# Substitutions in a minibinder against a putative pre-16S rRNA nuclease

The surface this binder covers spans strands, loops and neighbouring helices, with hydrophobic side chains set among polar and charged ones. It belongs to a putative pre-16S rRNA nuclease from Ignatzschineriaceae, shown here as what may be one domain of the protein.

Target sequence: MVDSKQPSLGQLKPEQSLEIVLGFDFGTKNLGIAVGNLLTETAQPITILKVTNNQPQWDEIQKLIREWQPDAFIVGMPYTQDGTETEHLKIIRKFMNRLHGRFGLPVYEIDESHSSALSEQFIKPSQKKKKGVLDAISAAIIVERWLTQ

Starting binder, a 90-residue minibinder: MSREEFVAEVLKDRGRLSRNVIDAYREAVAEGYTPEEAKELLREAYRRAKRRLEDEPNAEELEEKLERVLKFDFKIIDHIEEEARRERRR

Structure prediction before any mutation:
Amino acid sequence: MVDSKQPSLGQLKPEQSLEIVLGFDFGTKNLGIAVGNLLTETAQPITILKVTNNQPQWDEIQKLIREWQPDAFIVGMPYTQDGTETEHLKIIRKFMNRLHGRFGLPVYEIDESHSSALSEQFIKPSQKKKKGVLDAISAAIIVERWLTQ
Amino acid sequence: MSREEFVAEVLKDRGRLSRNVIDAYREAVAEGYTPEEAKELLREAYRRAKRRLEDEPNAEELEEKLERVLKFDFKIIDHIEEEARRERRR
Repeated sequence: MVDSKQPSLGQLKPEQSLEIVLGFDFGTKNLGIAVGNLLTETAQPITILKVTNNQPQWDEIQKLIREWQPDAFIVGMPYTQDGTETEHLKIIRKFMNRLHGRFGLPVYEIDESHSSALSEQFIKPSQKKKKGVLDAISAAIIVERWLTQ
Repeated sequence: MSREEFVAEVLKDRGRLSRNVIDAYREAVAEGYTPEEAKELLREAYRRAKRRLEDEPNAEELEEKLERVLKFDFKIIDHIEEEARRERRR
């Protein structure tokens, strides 16, 4: 199952099992973060970090990595329908490169251009006012889709 | 929901154990179990899962995986409780 997936950055070592992942939904103002477990194929939103001038809070990310001990990272890629590389996509690719460069773990991506309408059905009206909550839930959906593809 | 029914629900979906555990925890707390009572039921469910694996050909490997799942699930539950405490202070 895991062998059918190829990371965009880095390599999974032959003897390494891929069990815990951190998933990222990198927005312009917020970074949604979720944790996933490949043994159970489940994901849970865990936090939202601020993004300022296209920079996430790297010390907070490092803290989460120490806490959760992930084997790899998952990053959602909001590809456009016509395939153009937006400025936001370029920023996300920089984020992916820095994740790999800083922490040395494989980075997987998942295409978010075809997000399910079911994801938006789970968001209650009161939760829609809290933009940060949406970003953390979106990160969990990113991880769940990657786990079950 | 009785204690036995709770444990059975946790064990029902072997391939989705963690999802069942987190949902069962939330449901139990919503039904009036304290967080500590719900966590103890989860520990018992995991102990029963371990005993069911004793006769499997790869029992030691499966038990190690189950321990990692338990540890992961309790980290998630601790996060849920921490967020609930933060909301009450707000």

Every structure here is a model, and every verdict on binding is computed rather than measured. Each variant makes substitutions in the current lead, the best binder so far, and is compared with it. The first lead is the starting binder, which has no reliably modelled position on the target.

## Arg19→Lys, Arg26→Met, Arg68→Val

Problem: What follows from replacing two arginines in the binder's helix 2 and one in helix 4?

Solution: The variant is predicted to bind worse and is dropped. Neither it nor the lead docks convincingly, so contacts cannot explain the difference.

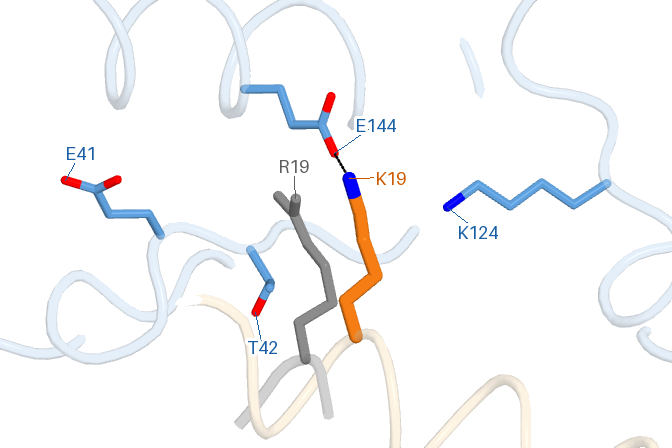
Arg19→Lys near target Glu41 and Thr42, with the old side chain gray, the new one orange and target residues blue. Each close-up shows one of several predicted models, with close polar atoms joined by dashes; the text counts only contacts that most of the models share.

## Asp73→Gln

Problem: How does a neutral amide compare with an acid at this helix 4 position?

Solution: The modelled interaction gets stronger, and the variant becomes the current lead. A pose emerges in which Gln73 grazes target Thr40. So light a contact explains little, though shedding a negative charge near target Glu41 may help.

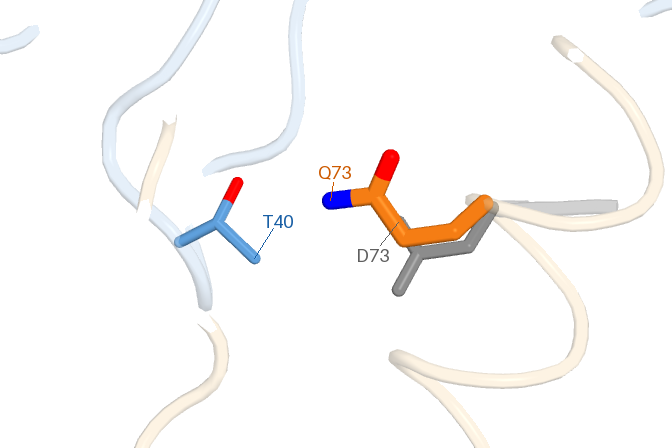
Asp73→Gln beside target Thr40.

## Val69→Ala

Problem: What does trimming this helix 4 side chain to a methyl group do?

Solution: The predicted effect is positive, and Ala69 is carried forward. Val69 rests against target Leu39 and Thr40, whereas alanine only brushes them, and binder Phe72 loses contact with target Ile20. Reduced contact does not explain a gain, but alanine's preference for helices might.

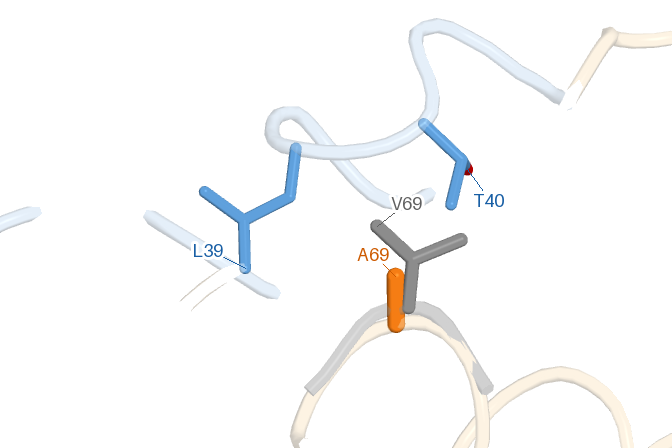
Val69→Ala beside target Leu39 and Thr40.

## Arg19→Tyr, Arg68→Met, Ala69→Gly

Problem: How does the binder fare with two fewer arginines and a glycine in helix 4?

Solution: It is predicted to bind far worse, with no dependable pose. In the lead, which stays, Arg68 forms a salt bridge with target Glu19 and lies against Leu39. Methionine cannot supply that charge, and glycine may loosen the helix. Binder Arg19 only skims target Thr42.

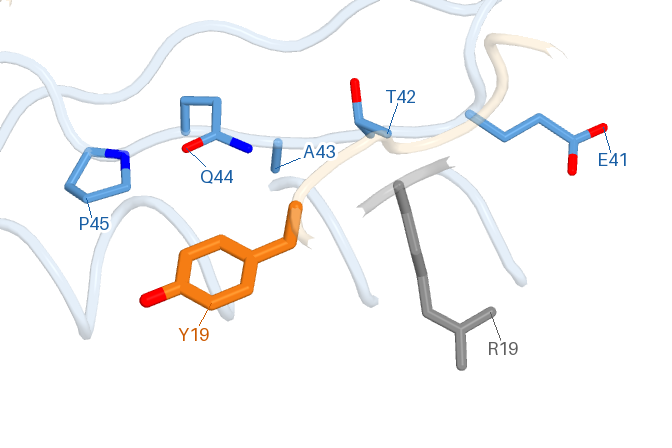
Arg19→Tyr with target Glu41, Thr42 and Gln44.

## Arg26→Tyr, Lys65→Phe, Arg68→Lys

Problem: What happens when two aromatic rings arrive and position 68 stays positive?

Solution: The modelled interaction gets much weaker, and the variant is discarded. The lead's Lys65 and Arg68 both lean on target Leu39, while Arg26 grazes Gln44. The variant has no settled pose; perhaps phenylalanine crowds the Leu39 loop, or lysine cannot match arginine's geometry.

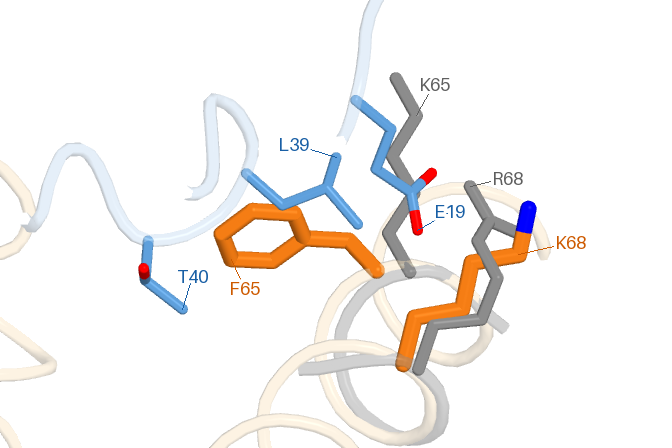
Lys65→Phe and Arg68→Lys near target Glu19, Leu39 and Thr40.

## Ser18→Leu

Problem: What is the effect of a larger, hydrophobic residue in the loop before helix 2?

Solution: This substitution alone is predicted to be very harmful, so serine stays. Ser18 scarcely meets target Thr42, which hardly accounts for the pose being lost. Serine often caps the start of a helix, so its role may be structural.

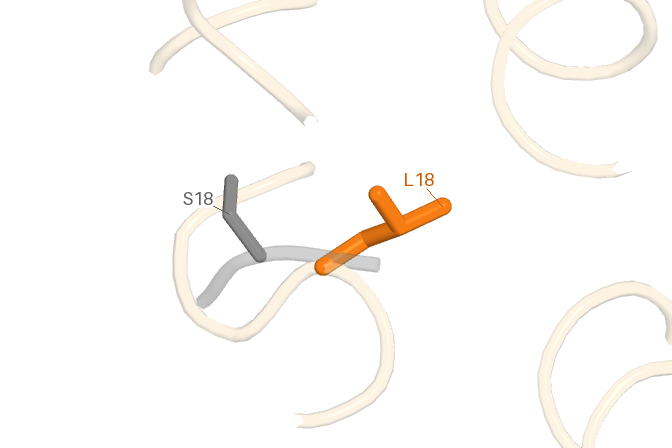
Ser18→Leu, with no target residue near enough to draw.

## Arg19→Gln, Ile22→Thr, Arg68→Lys

Problem: How do two neutral polar residues in helix 2 combine with lysine at 68?

Solution: Predicted binding is far worse, and the lead holds. The lead's Ile22 sits against target Gln44, and threonine offers less hydrocarbon for that job. With the Arg68 salt bridge also altered and no clear pose remaining, the cause cannot be singled out.

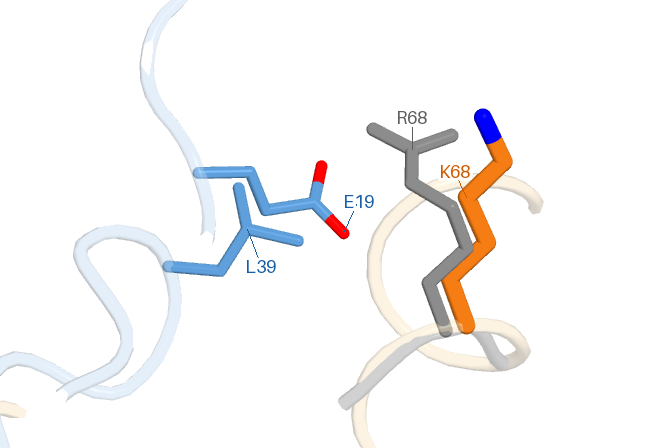
Arg68→Lys near target Glu19 and Leu39.

## Ile22→Ser, Arg68→Asn, Phe72→Ser

Problem: What comes of making three side chains small and polar?

Solution: The predicted effect is strongly negative, so none is kept. In the lead, Phe72 of helix 4 nestles against target Val35, Asn37 and Trp68, a patch serine is too small to cover. Side chains that meet target Gln44 and Glu19 shrink too, and reliable docking disappears.

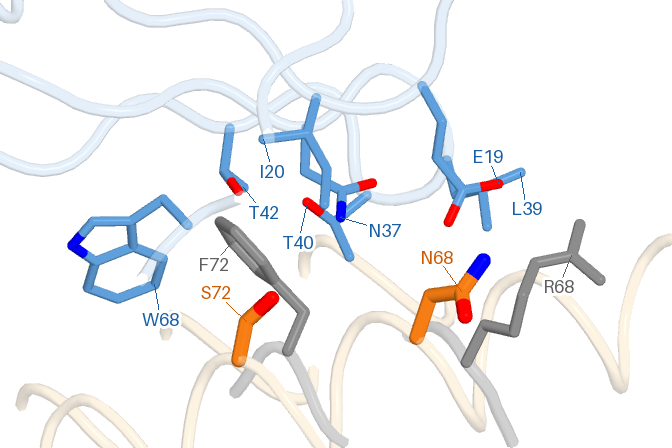
Phe72→Ser and Arg68→Asn with target Glu19, Ile20, Asn37 and Trp68.

## Arg16→Ala, Ala69→Lys, Ile76→Arg

Problem: What if a loop loses a positive charge and helix 4 gains two?

Solution: The variant is predicted to bind much worse and is set aside, lacking a firm pose. The lead's Arg16 only brushes target Glu41, but Ile76 presses on target Gln44 and Trp68. Arginine may be too long and polar there, and Lys69 may crowd target Leu39 and Thr40.

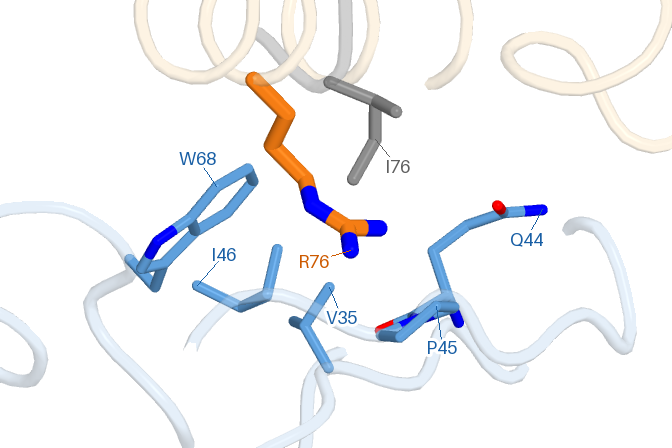
Ile76→Arg among target Val35, Gln44, Ile46 and Trp68.

## Arg16→Val, Arg68→Gln, Phe72→Tyr

Problem: How does a hydroxyl on the ring at 72 fare alongside two neutralized arginines?

Solution: The modelled interaction weakens sharply, leaving the lead unchanged. No trustworthy pose remains. The hydroxyl may be awkward to bury near target Val35, but glutamine also gives up the salt bridge to target Glu19, so tyrosine is not tested by itself.

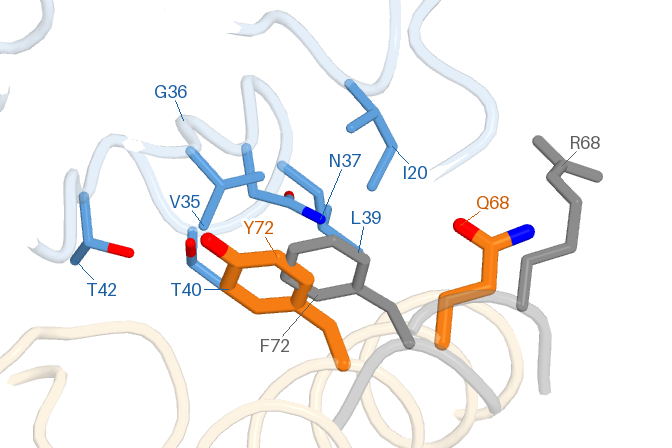
Phe72→Tyr and Arg68→Gln near target Ile20, Val35, Asn37 and Leu39.

## His79→Asn

Problem: What does exchanging a ring for a small amide do further along helix 4?

Solution: In this lead, it is predicted to be very harmful and is not adopted. His79 hydrogen-bonds to the backbone of target Ile46 and lies against Ile46 and Trp68. Asparagine can hydrogen-bond too, so those contacts do not readily explain why the pose becomes uncertain.

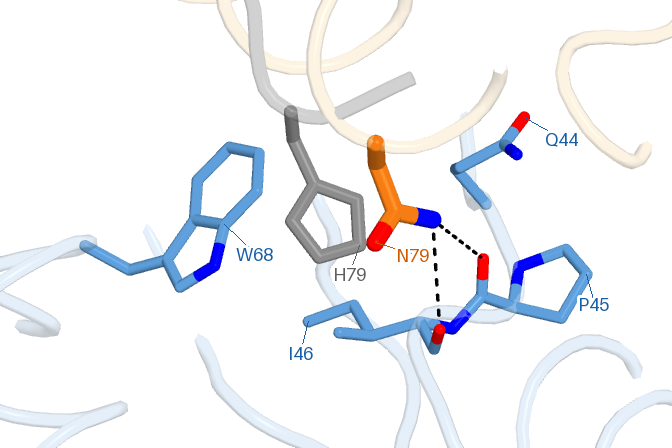
His79→Asn beside target Ile46 and Trp68.

## Ile22→Leu, Arg68→Gln, His79→Phe

Problem: What results from a leucine at 22, an amide at 68 and a nonpolar ring at 79?

Solution: Binding is predicted to be far worse, and the lead remains. Phenylalanine's ring cannot hydrogen-bond to the backbone of target Ile46, glutamine cannot form a salt bridge with Glu19, and leucine presents a different shape to Gln44. Any of these could contribute to the loss of a defined pose.

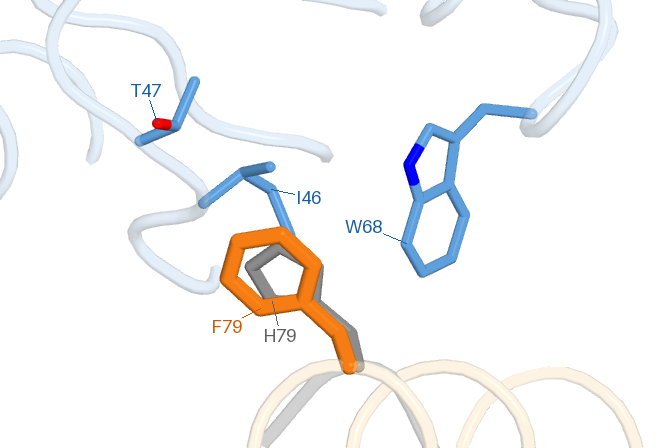
His79→Phe near target Ile46, Thr47 and Trp68.

## Lys75→Tyr

Problem: How does an aromatic residue at this helix 4 position compare with lysine?

Solution: The predicted effect is strongly negative, and lysine is retained. Lys75 lies along target Trp68 and hydrogen-bonds to the backbone of Glu67. Tyrosine yields no reliable pose, which suggests that a flexible chain with an amine tip does both jobs better than a rigid ring.

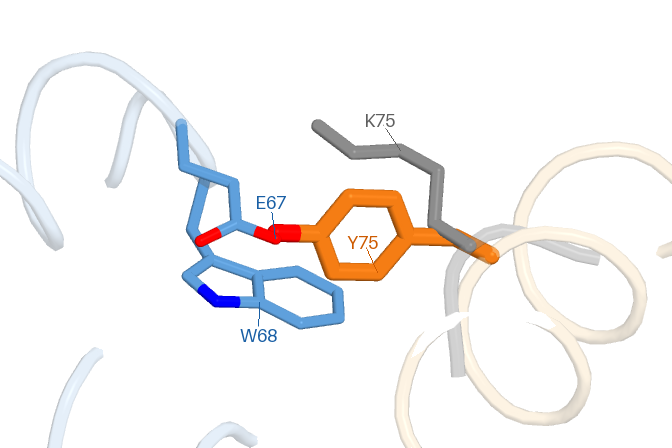
Lys75→Tyr beside target Glu67 and Trp68.

## Arg26→His, Arg68→Lys, Ala69→Val

Problem: What happens when valine returns at 69 and two arginines are replaced?

Solution: The modelled interaction becomes far weaker, and the variant, with no convincing pose, is dropped. Val69 is compatible with docking in an earlier lead, and Arg26 only skims target Gln44. Suspicion therefore falls on disturbing Arg68's pairing with target Glu19, though this remains an inference.

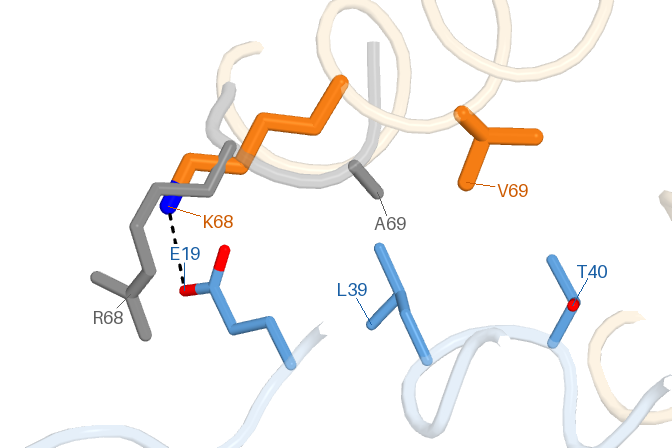
Arg68→Lys and Ala69→Val near target Glu19, Leu39 and Thr40.

## Arg26→Tyr, Ile76→Val, His79→Asn

Problem: How do tyrosine at 26 and asparagine at 79 behave together with a shorter side chain at 76?

Solution: The variant is predicted to bind better and becomes the current lead. Val76 still meets target Gln44 and Trp68, and Asn79 preserves histidine's contacts, including the hydrogen bond to target Ile46. Tyr26 has no lasting contact, whereas Arg26 grazes target Gln44. Binder Lys75 now also rests on target Glu67, while binder Glu83 hydrogen-bonds to target Thr47 and meets Val133.

Since Asn79 alone is predicted to be very harmful, its effect appears to depend on its companions. Smaller residues at both 76 and 79 may let helix 4 settle differently.

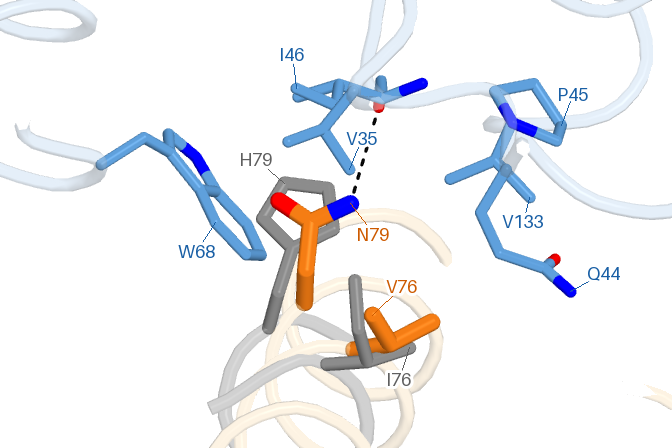
His79→Asn and Ile76→Val among target Gln44, Ile46, Trp68 and Val133.

## Arg16→Pro, Glu31→Phe, Leu70→Phe

Problem: What do a loop proline and phenylalanines in helices 2 and 4 do, at positions with no steady target contact?

Solution: The modelled interaction gets far stronger, and all three are kept. Pro16 just reaches target Thr40, and neither phenylalanine makes lasting contact. Elsewhere, binder Arg14 gains a salt bridge with target Glu41, binder Leu17 settles on target Leu39, and binder Phe72 regains target Ile20. Proline may organize the loop and the rings may adjust the binder's own packing, but their contributions cannot be separated.

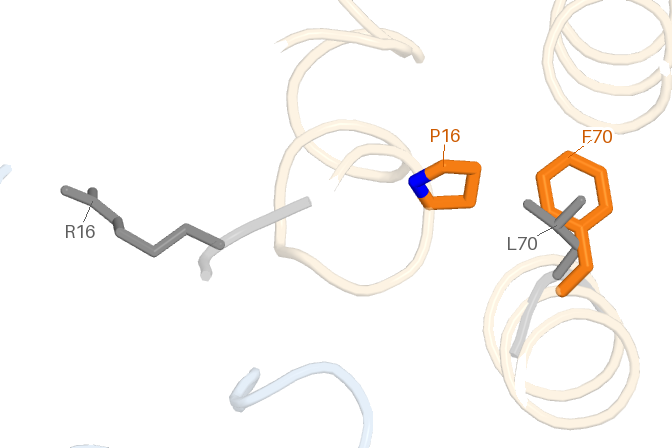
Arg16→Pro and Leu70→Phe, with no target residue close enough to show.

## The resulting design

This last variant is the best overall, with a confidently modelled interface and far better predicted binding than the start. It carries Arg16→Pro, Arg26→Tyr, Glu31→Phe, Val69→Ala, Leu70→Phe, Asp73→Gln, Ile76→Val and His79→Asn.

Final sequence: MSREEFVAEVLKDRGPLSRNVIDAYYEAVAFGYTPEEAKELLREAYRRAKRRLEDEPNAEELEEKLERAFKFQFKVIDNIEEEARRERRR

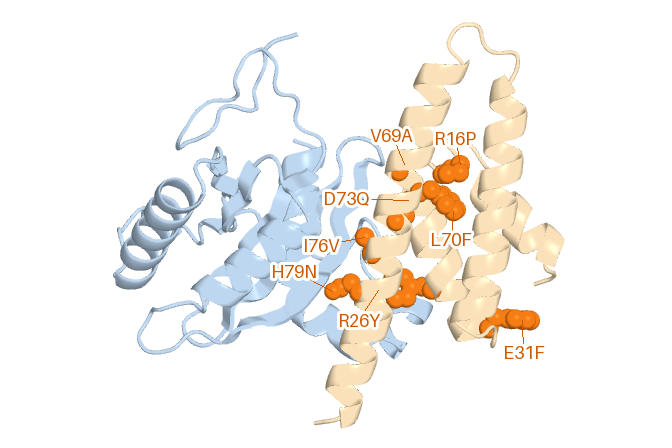
The whole final complex, with the target pale blue, the binder pale orange and side chains that differ from the start as orange spheres.

## What this target wants from a binder

The predictions favor a helix laid across target Trp68 and the nearby strands. Binder Phe72 provides a nonpolar ring for target Ile20, Val35, Asn37 and Trp68, with a compact hydrophobic residue at 76 beside it. Lys75 and Asn79 add side chains that both pack and hydrogen-bond to the target backbone, at Glu67 and Ile46 respectively.

Around target Leu39, the models favor binder Leu17 and Lys65 for packing, a small Ala69, a neutral Gln73, and arginines at 14 and 68 to pair with target Glu41 and Glu19. Binder Ile22 covers target Gln44. Toward the other end, binder Tyr26, Ile80 and Glu81 gather around target Lys130, the glutamate forming a salt bridge, and binder Glu83 hydrogen-bonds to target Thr47. Binder Glu87 sits near the like charge of target Asp135, a possible weakness that is untested.

The predictions argue against leucine at binder position 18, tyrosine at 75, and asparagine at 79 without its accompanying substitutions. Every variant replacing Arg68, Ile22 or Phe72 is also predicted to bind worse, although none of these is changed alone.